Client: The target is a bacterial thioredoxin domain-containing protein, and the binder is a nanobody.

Target sequence: MNAPYETAQPSRAELDALRGPTLVEFGTNWCGICKAAQPLIGEALAEAPTLRHLKVEDGSGRPLGRSFGVKLWPTLIFLRDGREIARLVRPDSAAAIRDQLAQLGGGAA

Starting nanobody: QLQLVESGGGLVQAGGSMRLSCAASRNIIDYYMGWHRQAPGKQRELVAKIWFSSPYYADSVKGRFTISRDNTKNTVYLQMNSLKVEDTAVYYCAARDFSTYRDYWGQGTQVTVSS

What is the site like?

Consultant: It combines the target's N-terminal stretch, part of a helix, and a strand with the loop leading into it. Nonpolar residues such as Pro10, Leu18 and Leu54 lie among the charged Glu6, Glu14 and Arg52. Numbering is sequential along each chain and follows no antibody scheme. All the structures and binding effects here are computed, and confirming them would take experiments.

Client: The binder's Trp51, in CDR2, rests against target Glu6, Ala8, Gln9, Pro10, Leu54 and Val56. What does Trp51→Ser do to affinity?

Consultant: It lowers the predicted affinity, so the starting design remains our baseline, the best design so far. The mutant has no reliable placement on the target. Serine is probably too small and polar to cover this largely nonpolar patch.

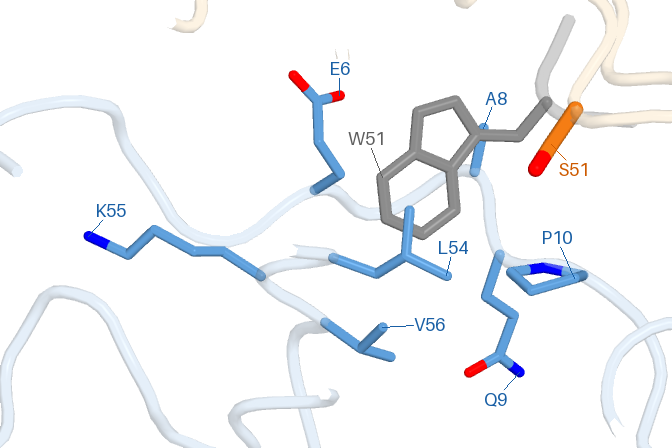
Trp51→Ser, with the old side chain gray, the new one orange, and target residues including Pro10, Leu54 and Val56 blue. Throughout, dashed lines are the polar contacts of just the one model drawn; the description keeps to bonds found in a majority of the models.

Client: Ser99, in the binder's CDR3, touches target Thr50. Is the Ser99→Ala mutant a poorer binder than the baseline?

Consultant: No, it is predicted to be equivalent, and the baseline stays. Alanine still touches Thr50, which suggests that the serine hydroxyl adds little.

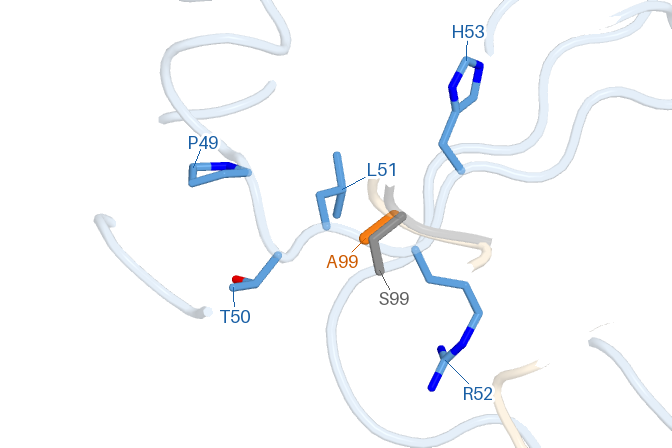
Ser99→Ala beside target Thr50, Leu51 and Arg52.

Client: In CDR1, Asp30 forms a salt bridge with target Arg52. Is the nanobody a worse binder after Asp30→Leu?

Consultant: Yes, it is expected to bind far worse, and no dependable bound arrangement emerges. Leucine cannot pair with arginine's positive charge, so losing the salt bridge is the likely cost. Asp30 stays.

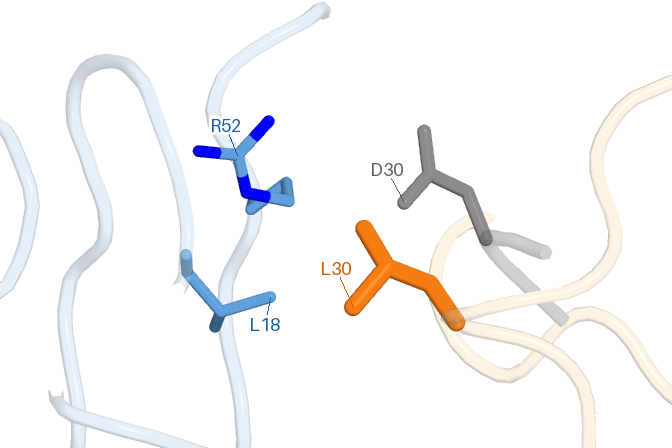
Asp30→Leu near target Leu18 and Arg52.

Client: In CDR3, Phe98 lies against target Arg52 and Leu54 and shares a backbone hydrogen bond with His53. The binder's Tyr101 contacts target Met1, Ala3, His53 and Lys55, hydrogen-bonding to the backbone of the latter two. After Phe98→Tyr with Tyr101→Gly, how well does it bind?

Consultant: Probably far less well than before, so neither is kept. Its modelled position is uncertain. Glycine removes a whole side chain and may loosen the loop, while tyrosine adds a polar group to a packing ring. This pair cannot show how the cost divides.

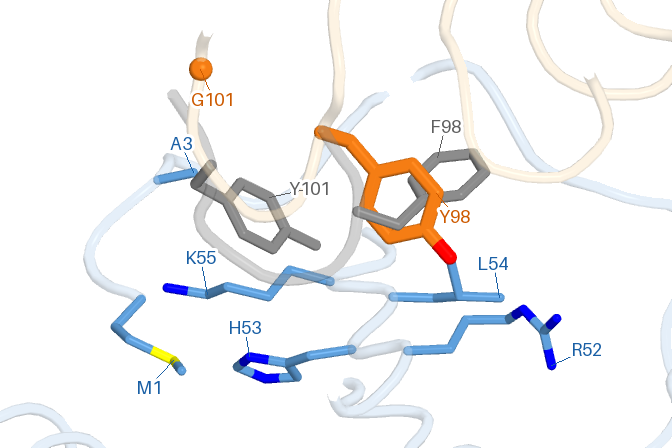
Phe98→Tyr and Tyr101→Gly with target Met1, Ala3 and Arg52 through Lys55.

Client: Does Tyr101→Ser alone, replacing that ring beside the target's N-terminus and strand, reduce binding?

Consultant: Yes, it reduces predicted binding, and Tyr101 stays. The complex cannot be modelled with confidence. Serine keeps a hydroxyl, but presumably lacks the reach and surface to span both parts of the target.

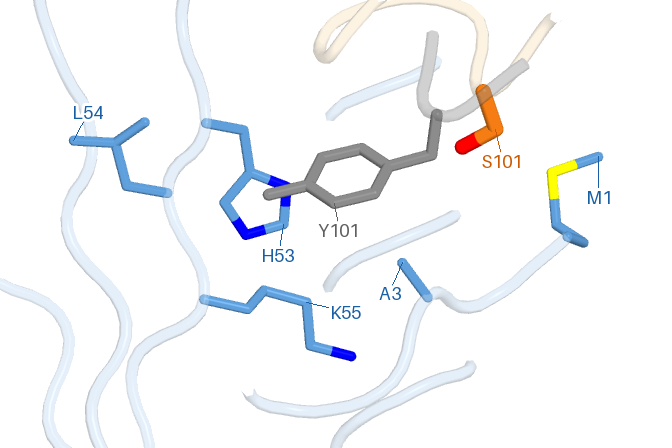
Tyr101→Ser among target Met1, Ala3, His53 and Lys55.

Client: Ser53 in CDR2 hydrogen-bonds to target Glu14 through both backbone and side chain, and the binder's Phe98 lies along the target's strand. What does Ser53→Tyr with Phe98→Gln do to affinity?

Consultant: It lowers the computed affinity sharply, and both are dropped. No trustworthy geometry is available. Tyrosine may be too bulky beside Glu14, and glutamine may cover target Leu54 poorly, but either mutation or both could be responsible.

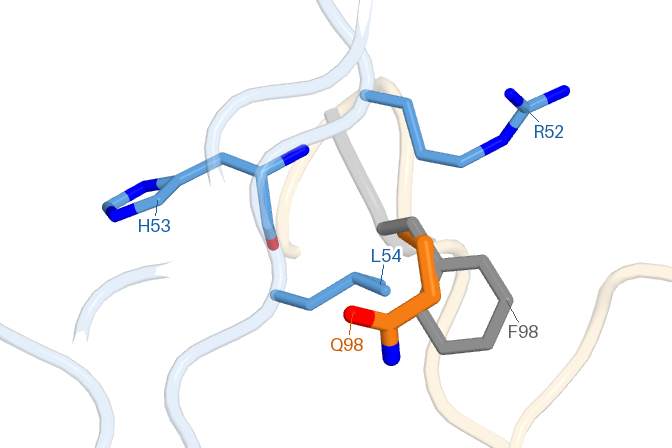
Phe98→Gln against target Arg52, His53 and Leu54.

Client: Back to the binder's Tyr101, with its packing and its hydrogen bonds to the target's strand. Is the Tyr101→Lys mutant a poorer binder than the baseline?

Consultant: Yes, a poorer one in the predictions, so tyrosine remains. Where the mutant sits is unresolved. Lysine has length but no flat ring, and its charge may be unwelcome near target Lys55. Together with the serine result, this suggests that the ring matters.

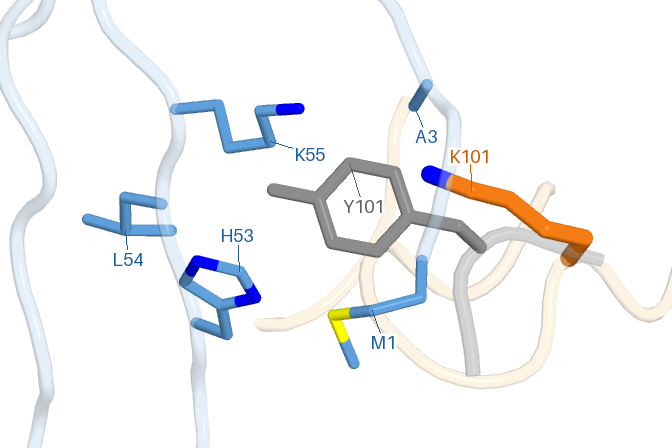
Tyr101→Lys with target Met1, Ala3, His53 and Lys55.

Client: Tyr32, in CDR1, leans on target Glu6. Is the nanobody a worse binder after Tyr32→Asn?

Consultant: No, it is predicted to bind about the same, and the baseline is unchanged. Asparagine only grazes Glu6. Elsewhere, binder Tyr56 loses contact with target Thr7, and binder Phe98 with target Arg52. Those contacts and the ring at position 32 seem to contribute little.

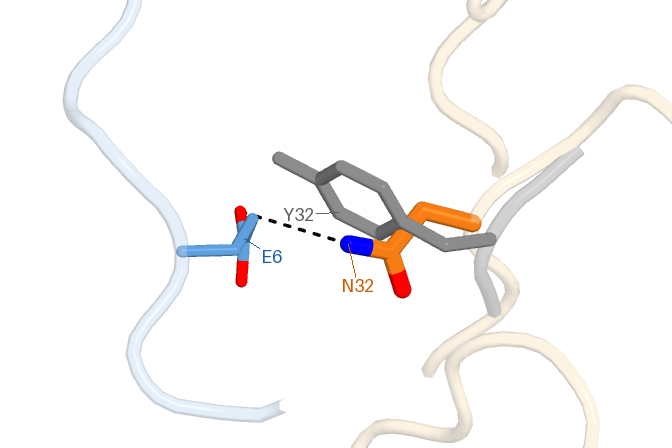
Tyr32→Asn next to target Glu6.

Client: Phe52 in CDR2 nestles among target Pro10, Glu14, Leu18 and Leu54. After Phe52→Tyr, how well does the nanobody bind?

Consultant: Much less well than before, the prediction says, so Phe52 stays. The mutant settles into no convincing position. Only a hydroxyl is added, so I infer that this mostly hydrophobic spot has no room for it, or buries it without a suitable partner.

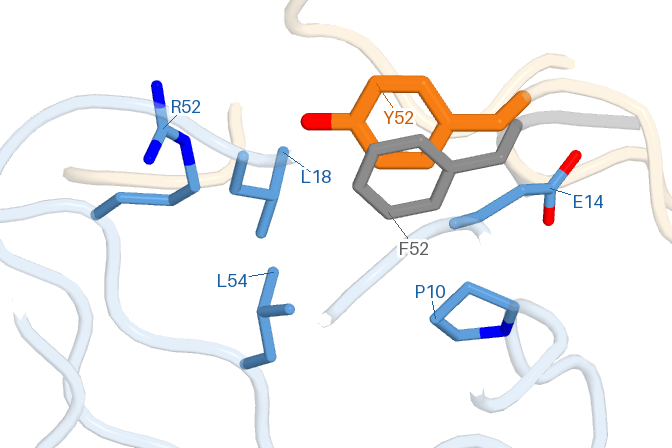
Phe52→Tyr amid target Pro10, Glu14, Leu18 and Leu54.

Client: The binder's Tyr32 and Ser99 touch target Glu6 and Thr50, respectively. Does combining Tyr32→Asn and Ser99→Ala reduce binding?

Consultant: No, predicted binding holds, though the pair is not carried forward. Asn32 just brushes Glu6, and Ala99 still meets Thr50. Each is neutral alone, and together they reveal no hidden benefit or cost.

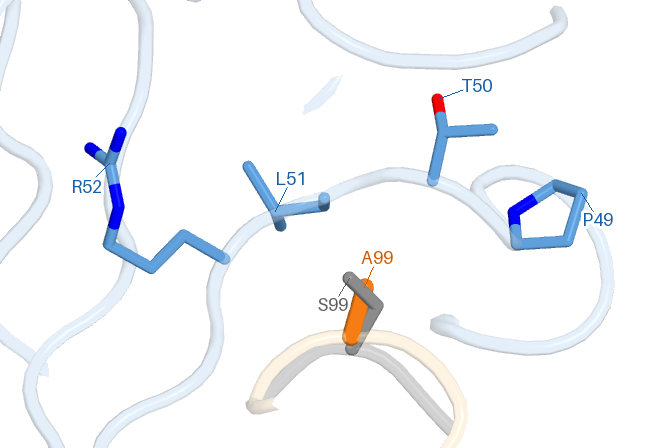
Ser99→Ala from the double mutant, beside target Pro49 through Arg52.

Client: Lys49 in CDR2 makes a salt bridge with target Glu6 and touches Ala8. What does Lys49→His do to affinity?

Consultant: It lowers the expected affinity greatly, and lysine is retained. The bound structure is too uncertain to read contacts from. Histidine is shorter and mostly uncharged at neutral pH, so it probably cannot sustain the salt bridge.

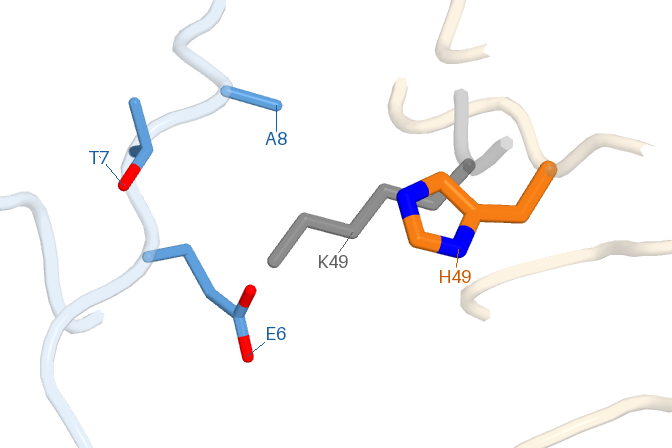
Lys49→His near target Glu6, Thr7 and Ala8.

Client: Lys49→Gly removes that same side chain from beside target Glu6 and Ala8. Is this mutant a poorer binder than the baseline?

Consultant: Yes, it is computed to be far poorer, and Lys49 stays. Again there is no well-defined complex. Glycine could also make the backbone more flexible, but the loss of positive charge near Glu6 would explain both substitutions.

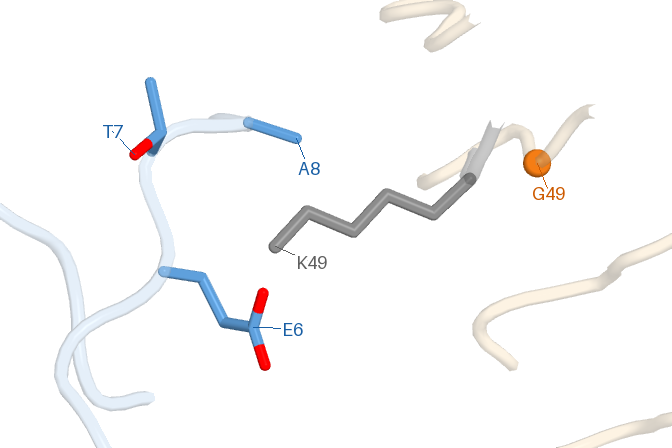
Lys49→Gly with target Glu6, Thr7 and Ala8.

Client: Asp97 in CDR3 has no consistent contact with the target. Is the nanobody a worse binder after Asp97→Ser?

Consultant: No, it is predicted to bind better, and this mutant becomes the baseline. Serine makes no lasting contact either, and binder Tyr56 no longer touches target Thr7, so the contacts do not explain the gain. An effect on loop shape or overall charge is only a guess.

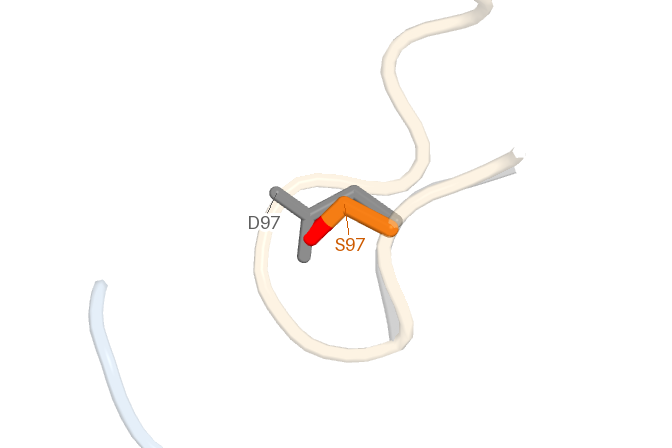
Asp97→Ser, with no target residue close enough to be drawn.

Client: On that baseline, the binder's Trp51 covers target Glu6, Ala8, Gln9, Pro10, Leu54 and Val56. After Trp51→Phe, how well does it bind?

Consultant: Probably better than before, according to the prediction, so Phe51 joins Ser97 in the baseline. Phenylalanine reaches all the same target residues. Its smaller, wholly nonpolar ring may fit the patch more comfortably while still covering it.

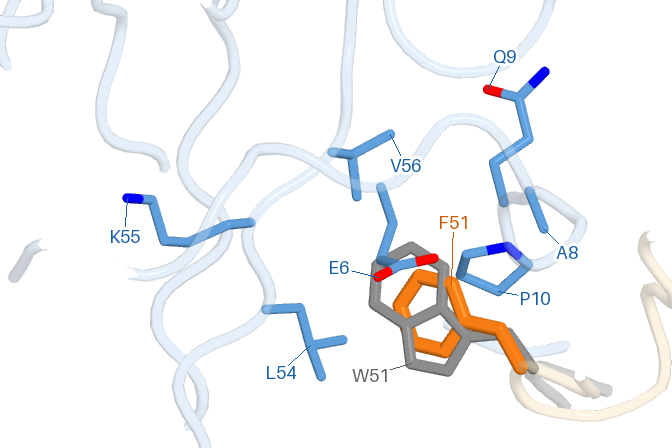
Trp51→Phe against target Glu6, Ala8, Gln9, Pro10, Leu54 and Val56.

Client: Its neighbour Phe52 sits against target Pro10, Glu14, Leu18 and Leu54. Does Phe52→Lys reduce binding?

Consultant: Yes, it reduces predicted binding severely, and Phe52 remains. No credible docked position appears. Lysine might in principle pair with Glu14, but it would put a charge among proline and leucines. As with tyrosine, polarity seems poorly tolerated here.

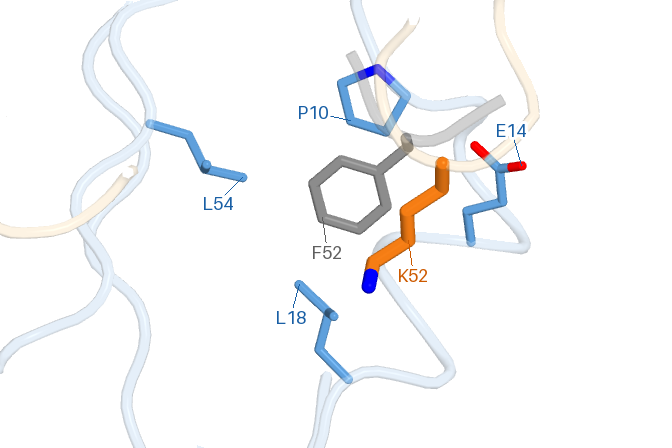
Phe52→Lys among target Pro10, Glu14, Leu18 and Leu54.

Client: The binder's Phe51 now spans from the target's N-terminal stretch to Leu54 and Val56 on its strand. What does Phe51→Thr do to affinity?

Consultant: It lowers the modelled affinity by a wide margin, so phenylalanine stays. Threonine hydrogen-bonds to the backbone of target Ala8 and touches Ala8 and Pro10, but loses Glu6, Gln9, Leu54 and Val56. The new hydrogen bond apparently cannot repay so much lost packing.

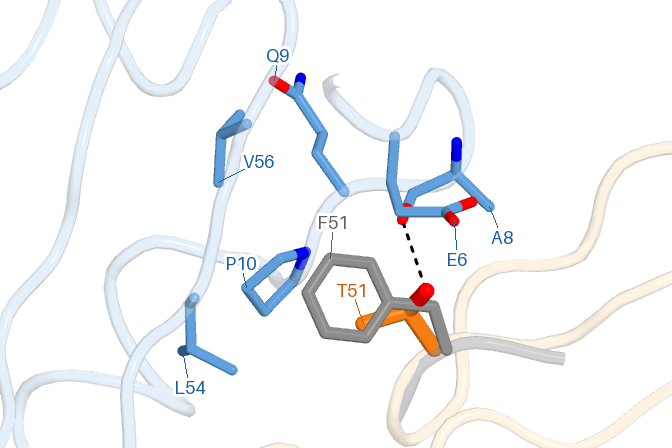
Phe51→Thr with target Ala8, Pro10, Leu54 and Val56.

Client: Phe51→Tyr keeps a ring on that same patch. Is this mutant a poorer binder than the baseline?

Consultant: Yes, it is predicted to be poorer, and Phe51 is kept. Tyrosine still meets target Glu6, Ala8, Gln9 and Pro10, but no longer Leu54 or Val56. Its hydroxyl may steer the ring away from those hydrophobic residues, so being aromatic seems not to be enough.

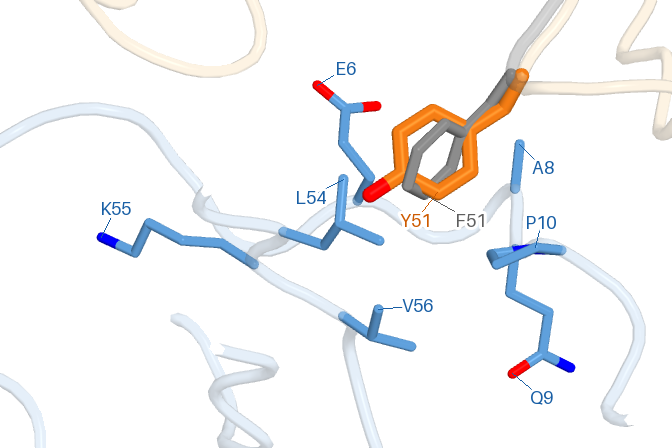
Phe51→Tyr beside target Glu6, Ala8, Gln9, Pro10, Leu54 and Val56.

Client: The binder's Tyr32 still rests on target Glu6, and its Ser99 on target Thr50. Is the nanobody a worse binder after Tyr32→Lys with Ser99→Phe?

Consultant: No, it is expected to bind better, and both enter the baseline. Lys32 keeps the contact with Glu6 and adds a salt bridge to it, while Phe99 extends over target Thr50, Leu51 and Arg52. Binder Tyr101 loses its hydrogen bond to the backbone of target Lys55. Charge pairing and broader packing are both plausible reasons, but neither mutation appears alone, so neither can take the credit.

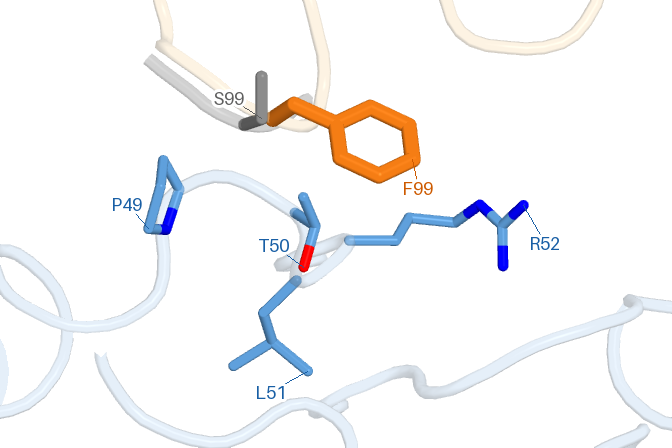
Ser99→Phe alongside target Pro49, Thr50, Leu51 and Arg52.

Client: Which design comes out best overall?

Consultant: The one carrying Tyr32→Lys, Trp51→Phe, Asp97→Ser and Ser99→Phe. It is predicted to bind far better than the starting nanobody, and its interface is modelled with confidence.

Final nanobody: QLQLVESGGGLVQAGGSMRLSCAASRNIIDYKMGWHRQAPGKQRELVAKIFFSSPYYADSVKGRFTISRDNTKNTVYLQMNSLKVEDTAVYYCAARSFFTYRDYWGQGTQVTVSS

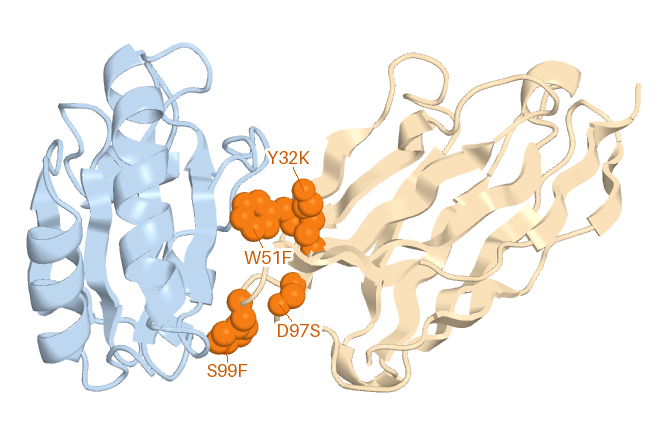
The whole final complex, with the target pale blue, the binder pale orange, and the side chains that differ from the start as orange spheres.

Client: So what does this target want from a binder?

Consultant: The predictions favor a nonpolar aromatic centre with complementary charges around it. At the centre, binder Phe51 and Phe52 cover target Pro10, Leu18, Leu54 and Val56. Position 51 does best with phenylalanine, less well with tryptophan or tyrosine, and badly with small polar residues. At position 52, even an added hydroxyl is very costly.

Around that centre, they favor an acid at binder position 30 facing target Arg52, and lysine at 49 facing target Glu6. In CDR3, Tyr101 spans the target's N-terminus and strand better than serine or lysine appears to. Binder Phe98 on that strand and Ser53 at target Glu14 look worth keeping, though the evidence comes only from double mutants.

Binder positions 32 and 99 allow more freedom, with lysine and phenylalanine favored as a pair, and serine is preferred to aspartate at 97 despite making no steady contact. To preserve predicted affinity, avoid removing the charges at 30 and 49, giving up the ring at 101, or putting polar groups at 51 and 52.